Mutating a helical minibinder against a Trm112 family protein

A proline set between a pair of cysteines and a phenylalanine is the landmark of this site on the target, a Trm112 family protein from Bacteroidota. The surface around it is built mostly from loops, and the binder is a 92-residue minibinder. All structures and effects described here come from computation, and none was measured in an experiment.

Target sequence: MRYETIEKLCCPFDKADLNLRAITVAEKNVIEGLLICQKCNRVYIIVSGIPIMNPDEYRDFKLEQAMMDKWNTYLQEKGEAPLLIMEDIEKCTNELA

Starting binder sequence: GKKFSLTDDDMLEMAKNGLHTFEIIMEDIMDNKDKNPDPELAKRILENQAEGAAYVLSYIARKGLSKKLVKKFIKLFKKYGLEEFVKIILNN

The first variant, Tyr55→Ile in the binder's helix 2, is predicted to be harmless, with no gain either. It exchanges an aromatic ring for a smaller, branched side chain. Neither version can be placed reliably on the target, so there are no contacts to compare, and the starting design is retained.

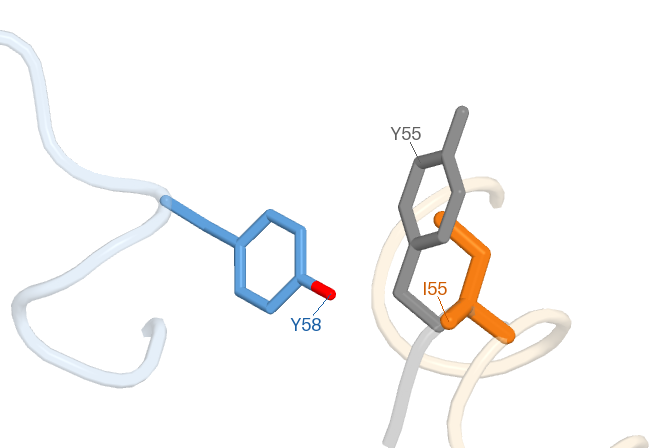
Tyr55→Ile near target Tyr58, with the old side chain in gray, the new one in orange and the target in blue. Dashes in these pictures mark polar contacts in a single prediction; the text follows the consensus of the predictions, so the two can differ.

Pairing Ile25→Tyr in helix 1 with Gln49→Thr in helix 2 is predicted to be harmful. One side chain grows bulkier while the other becomes short and branched. The binder still has no dependable position, and the loss cannot be assigned to either mutation. Both are dropped.

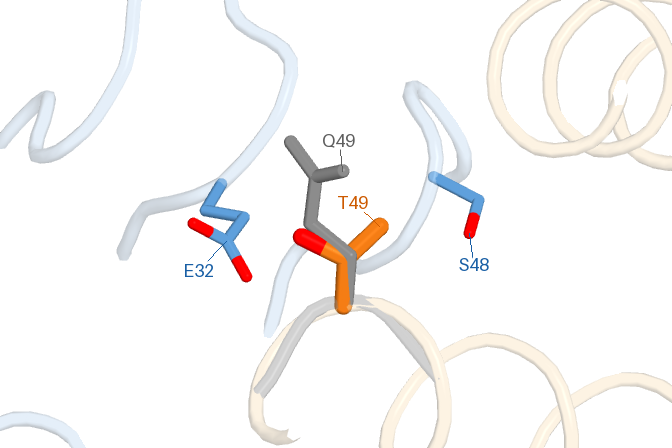
Gln49→Thr near target Glu32 and Ser48, with the old binder overlaid on the new pose.

On its own, Gln49→Asp is also predicted to be harmful. Aspartate is shorter than glutamine, negatively charged and less favorable in a helix. Any of these could matter, but the binding arrangement is too uncertain to say. Gln49 stays.

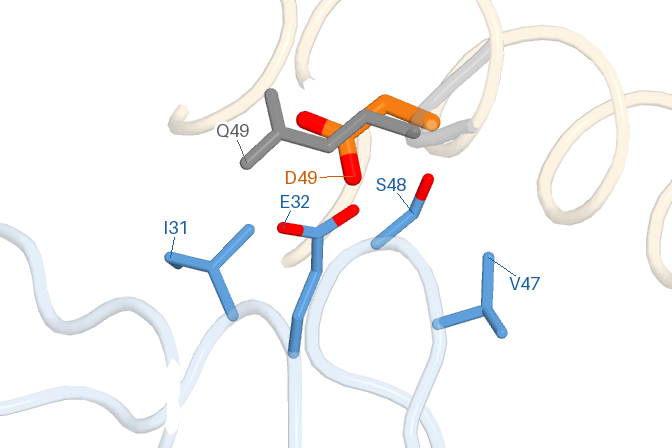
Gln49→Asp near target Ile31, Glu32, Val47 and Ser48, with the old binder overlaid on the new pose.

Asn36→Tyr, in a binder loop, is predicted to make little difference. The asparagine had no reliable placement, whereas the tyrosine is modelled against target Gly49 and Ile50. An aromatic ring suits that nonpolar patch, but the contact brings no overall advantage and the mutation is not kept.

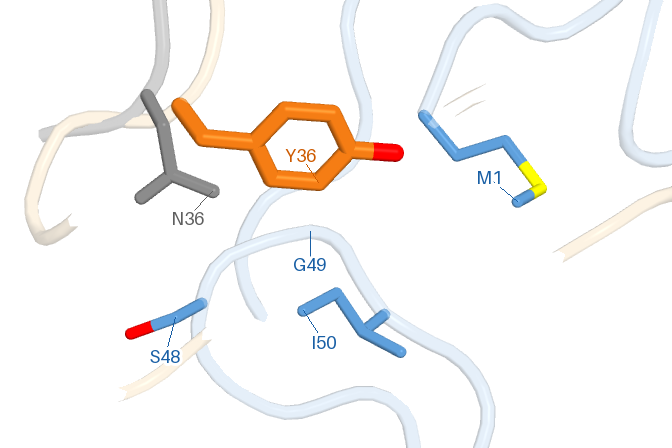
Asn36→Tyr with target Met1, Ser48, Gly49 and Ile50.

The next variant combines Thr21→Asn and Asp28→Glu, both in helix 1, and is predicted to be very helpful. The binder now takes a well-defined position. Its Asn21 rests against target Leu9 and Met53 and hydrogen-bonds to the backbone of target Cys10. Two turns along the helix, Glu28 lies against target Met1 and Thr5, forms a salt bridge with Arg2, and hydrogen-bonds to Thr5 and the Arg2 backbone.

An amide is a natural partner for exposed loop backbone, and glutamate's extra methylene plausibly brings its charge within reach of the target's N-terminal residues. The two mutations arrive together, so they share the credit. This becomes the best design so far.

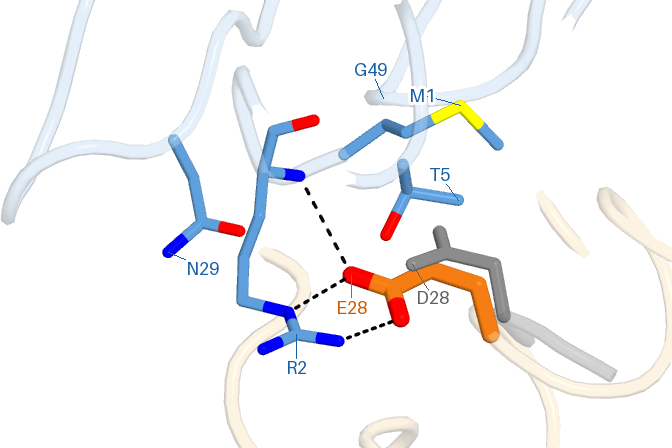
Asp28→Glu with target Met1, Arg2, Thr5, Asn29 and Gly49.

On that background, Asn17→Arg in helix 1 is predicted to be harmful. The asparagine fits against target Cys10, Pro12 and Lys15 and hydrogen-bonds to the Pro12 backbone. Arginine keeps that bond and adds one to the backbone of target Phe13, but no longer touches Cys10. Binder His20 also loses its bond to the backbone of target Lys8. The long side chain may disturb the close fit of helix against loop, and Asn17 is retained.

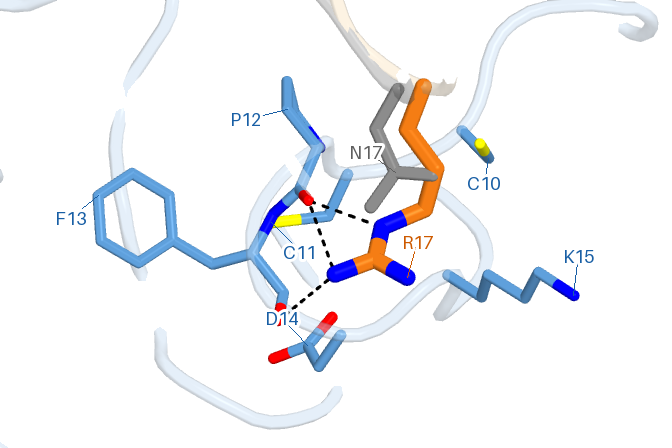
Asn17→Arg beside the target loop from Cys10 to Lys15.

Asn21→Thr in helix 1, together with Val56→Ala in helix 2, is predicted to be very harmful. Beforehand, Asn21 engages target Leu9, Cys10 and Met53, and Val56 leans on target Tyr58. Afterward the binder has no trustworthy placement, even with Glu28 present. Losing the asparagine's backbone hydrogen bond is a likely cause, although this variant does not separate the two mutations. Neither is kept.

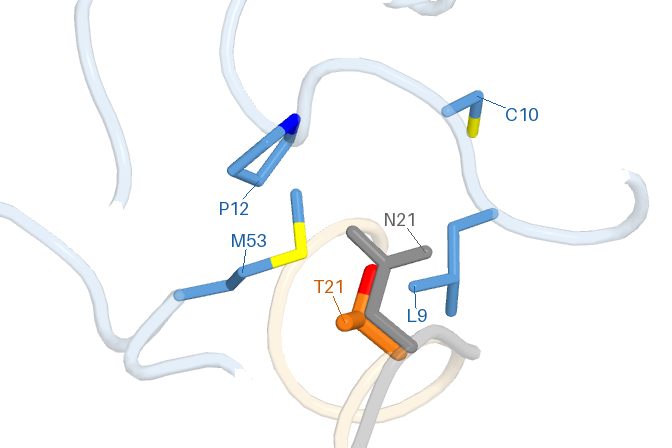
Asn21→Thr with target Leu9, Cys10, Pro12 and Met53.

For Ile45→Met in helix 2, the prediction is a harmless exchange. Isoleucine touches target Val47, Ile50 and Ile52, while methionine touches Val47 and Ile50. This hydrophobic patch seems to accept either a branched or a flexible nonpolar side chain. With nothing gained, Ile45 stays.

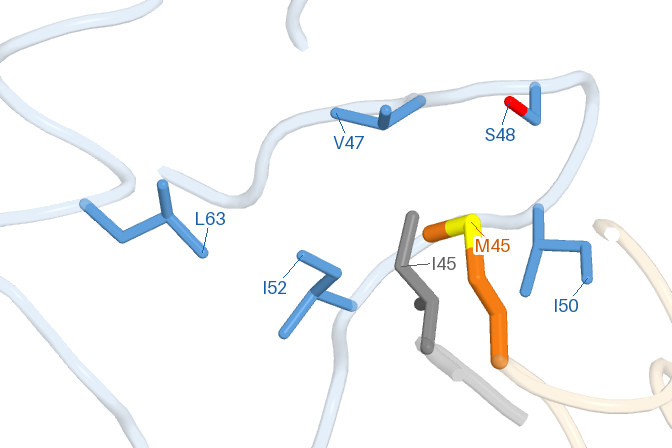
Ile45→Met with target Val47, Ser48, Ile50, Ile52 and Leu63.

Gly18→His in helix 1 is predicted to be helpful. Glycine only grazes target Pro12, whereas the histidine ring lies against target Pro12, Asn54 and Pro55. Flat rings pack well on prolines, and this one appears to fill a space between two target loops. Replacing glycine may also steady the helix. His18 joins the best design so far.

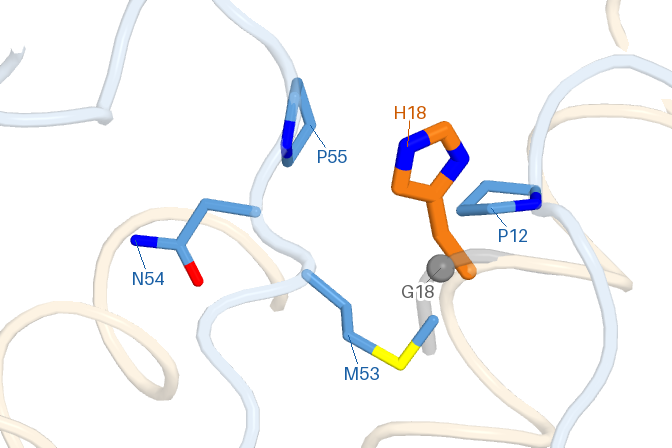
Gly18→His with target Pro12, Met53, Asn54 and Pro55.

At the neighboring position, Asn17→Ile is predicted to be harmful. Isoleucine still touches target Pro12 and Lys15, but gives up both the contact with Cys10 and the hydrogen bond to the Pro12 backbone. A new salt bridge from binder Glu13 to target Lys15 does not make up the difference. Arginine also lost Cys10, which suggests that the fit against this cysteine matters. The mutation is discarded.

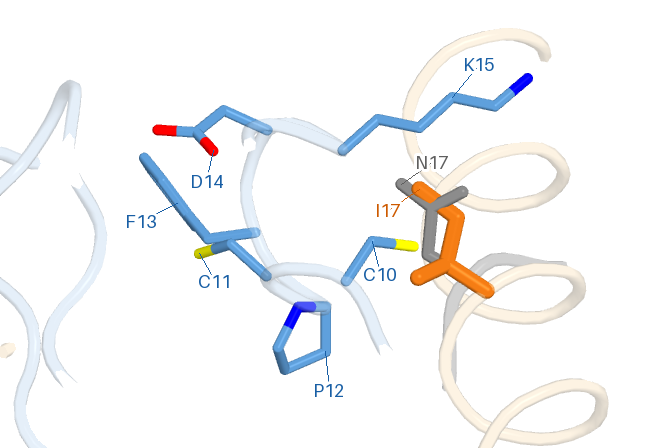
Asn17→Ile beside the target loop from Cys10 to Lys15.

In helix 2, Ala53→Leu is predicted to be helpful. Alanine makes no consistent contact, but leucine reaches target Pro55. Elsewhere, binder His18 gains a hydrogen bond to the backbone of target Met53, binder Ala42 meets target Ile50, and binder Leu6 replaces Met14 against target Phe13. The benefit may come from covering the proline's nonpolar ring, from a small reseating of the binder, or from both. Leu53 is carried forward.

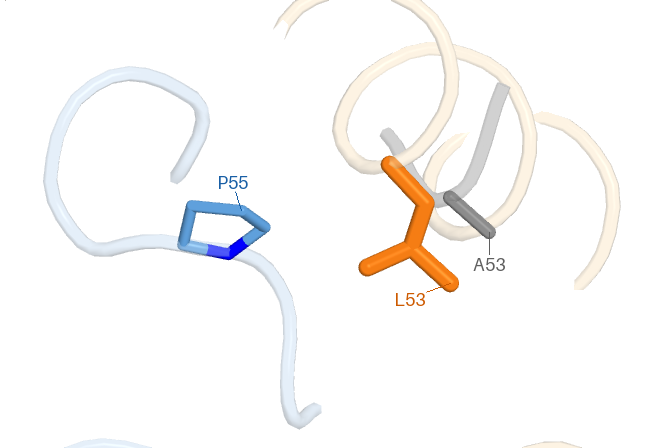
Ala53→Leu with target Pro55.

Together, Ile29→Phe in helix 1 and Val56→Ala in helix 2 are predicted to be helpful. Phenylalanine sits on target Ile50 as isoleucine did, but offers a broader face. Valine was resting on target Pro55, and alanine only brushes Pro55 and Tyr58. Binder Met14 returns to target Phe13, and binder Ile25 gains contacts with target Leu9 and Ile50.

Helix 1 seems to settle more closely, though neither mutation can be credited alone. Both enter the best design so far. Since Ala56 is acceptable here, the earlier large loss more probably came from Asn21→Thr.

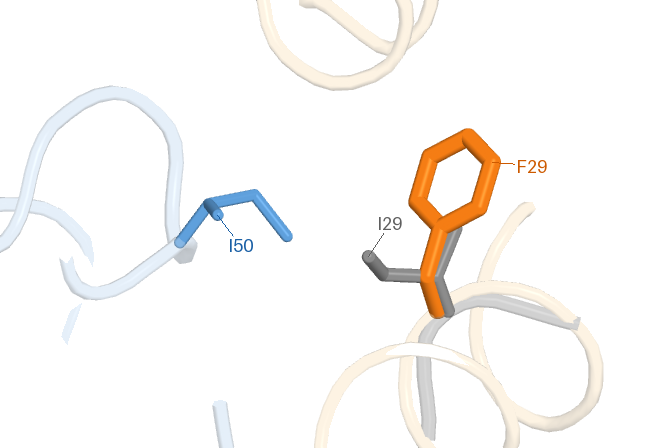
Ile29→Phe with target Ile50.

A variant with Glu27→Ser in helix 1 and Asn36→Glu in the loop is predicted to be harmless but no improvement. Position 27 has no lasting target contact either way. Glu36 still hydrogen-bonds to target Ser48, though without the asparagine's bond to its backbone. Binder Ile25 loses target Ile50, and binder Asn32 loses its bond to target Asn29. The contacts do not explain why these losses are tolerated. Neither mutation is adopted.

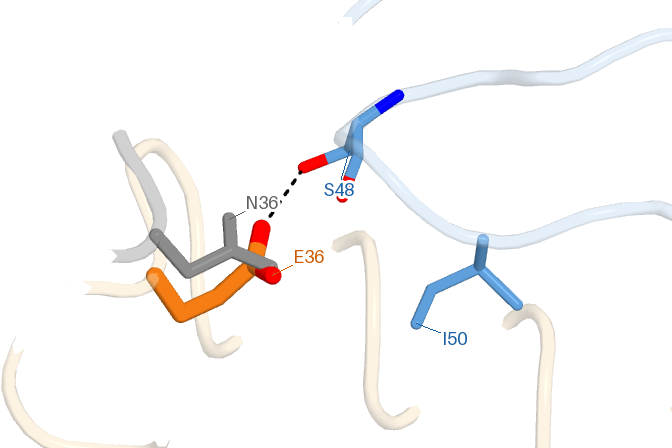
Asn36→Glu with target Ser48 and Ile50.

Combining Ile25→Gln in helix 1 with Leu53→Arg in helix 2 leaves the prediction about level. Position 25 trades nonpolar contacts with target Met1, Leu9, Ile50 and Pro51 for a hydrogen bond to the Pro51 backbone. Arginine only skims target Met53 and Pro55, where leucine lay against the proline.

Around them, binder Lys35 gains a salt bridge with target Glu27, and binder His18 and Asn32 meet target Asn54 and Arg2, respectively. His18 loses its bond to target Met53, and binder Phe29 leaves target Ile50. Gains and losses appear to cancel, so the best design so far is unchanged.

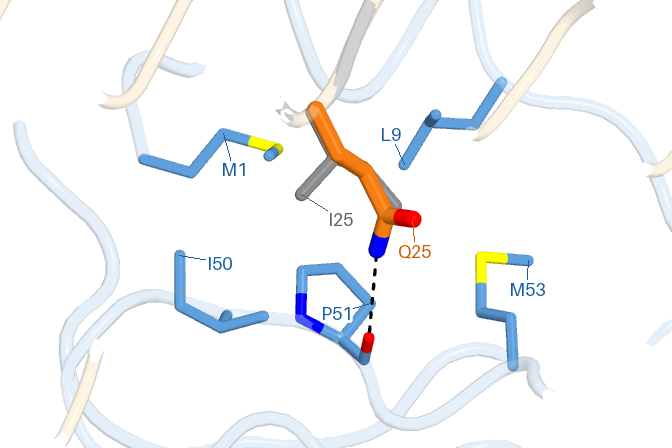
Ile25→Gln with target Met1, Leu9, Ile50, Pro51 and Met53.

Ala42→Leu in helix 2 is predicted to be harmful. Both side chains touch target Ile50, so the extra bulk finds no new partner. Meanwhile binder Phe29 loses target Ile50, binder Ile25 loses target Leu9, and binder Asn32 loses its bond to target Asn29. Leucine probably crowds a patch that is already covered, and Ala42 stays.

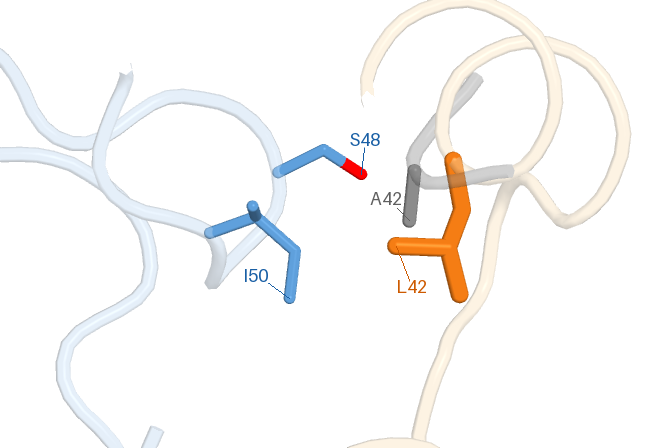
Ala42→Leu with target Ser48 and Ile50.

Asn17→Val with His20→Phe, both in helix 1, is predicted to be harmless, without benefit. Valine cannot make the asparagine's hydrogen bond, but keeps its packing against target Cys10, Pro12 and Lys15. Phenylalanine lacks the histidine's bond to the backbone of target Lys8 and makes only glancing contact with Lys8 and Cys10. Unlike arginine and isoleucine, valine preserves the Cys10 contact, so compact fit may matter more than hydrogen bonding at position 17, although the second mutation clouds the comparison. Neither is kept.

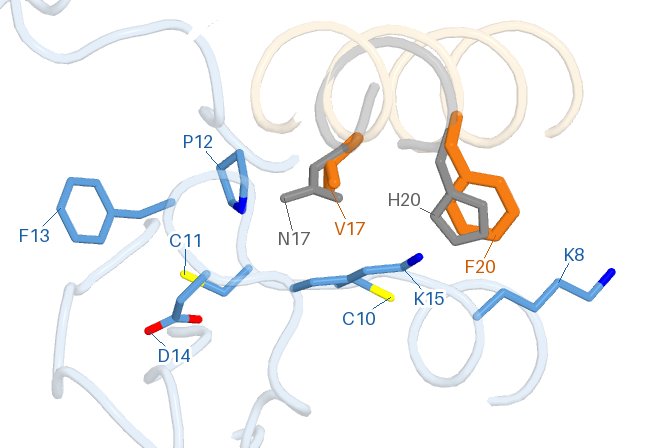
Asn17→Val and His20→Phe with target Lys8 and the loop from Cys10 to Lys15.

The best design overall carries Gly18→His, Thr21→Asn, Asp28→Glu, Ile29→Phe, Ala53→Leu and Val56→Ala. It is predicted to be far better than the start, and its interface is modelled with confidence.

Final binder sequence: GKKFSLTDDDMLEMAKNHLHNFEIIMEEFMDNKDKNPDPELAKRILENQAEGLAYALSYIARKGLSKKLVKKFIKLFKKYGLEEFVKIILNN

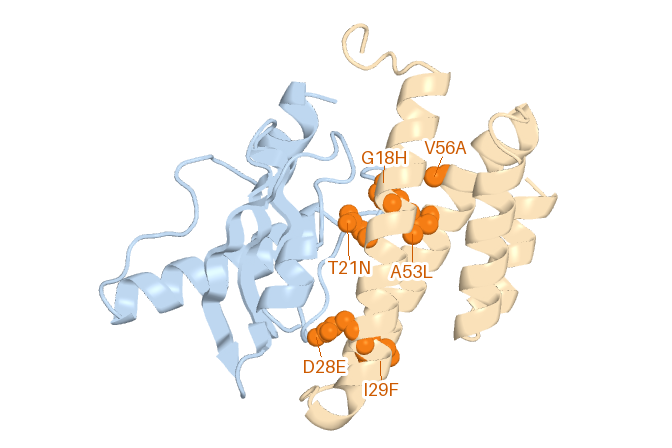
The final complex, with the target in pale blue, the binder in pale orange and the side chains that differ from the start as orange spheres.

Against this target, the predictions favor a binder with polar anchors along helix 1. Asn21 bonds to the backbone of target Cys10, and Glu28 pairs with target Arg2 and Thr5. Together they give the largest predicted gain. Beside them, a histidine at binder position 18 spans target Pro12 and Pro55, and position 17 is best kept compact enough to sit against target Cys10.

Nonpolar packing surrounds these anchors, with leucine at binder position 53 on target Pro55, and binder Ile25, Phe29, Ala42 and Ile45 gathered around target Ile50. Phe29 is supported only in combination with Ala56. There is latitude at binder positions 27, 36 and 45, and polar residues at 25 and 53 are tolerated as a pair. The predictions argue against arginine or isoleucine at 17, leucine at 42 and, most likely, threonine at 21. They also favor glutamine over aspartate at 49, where the final model has the amide bonding to the backbone of target Pro51 and Met53.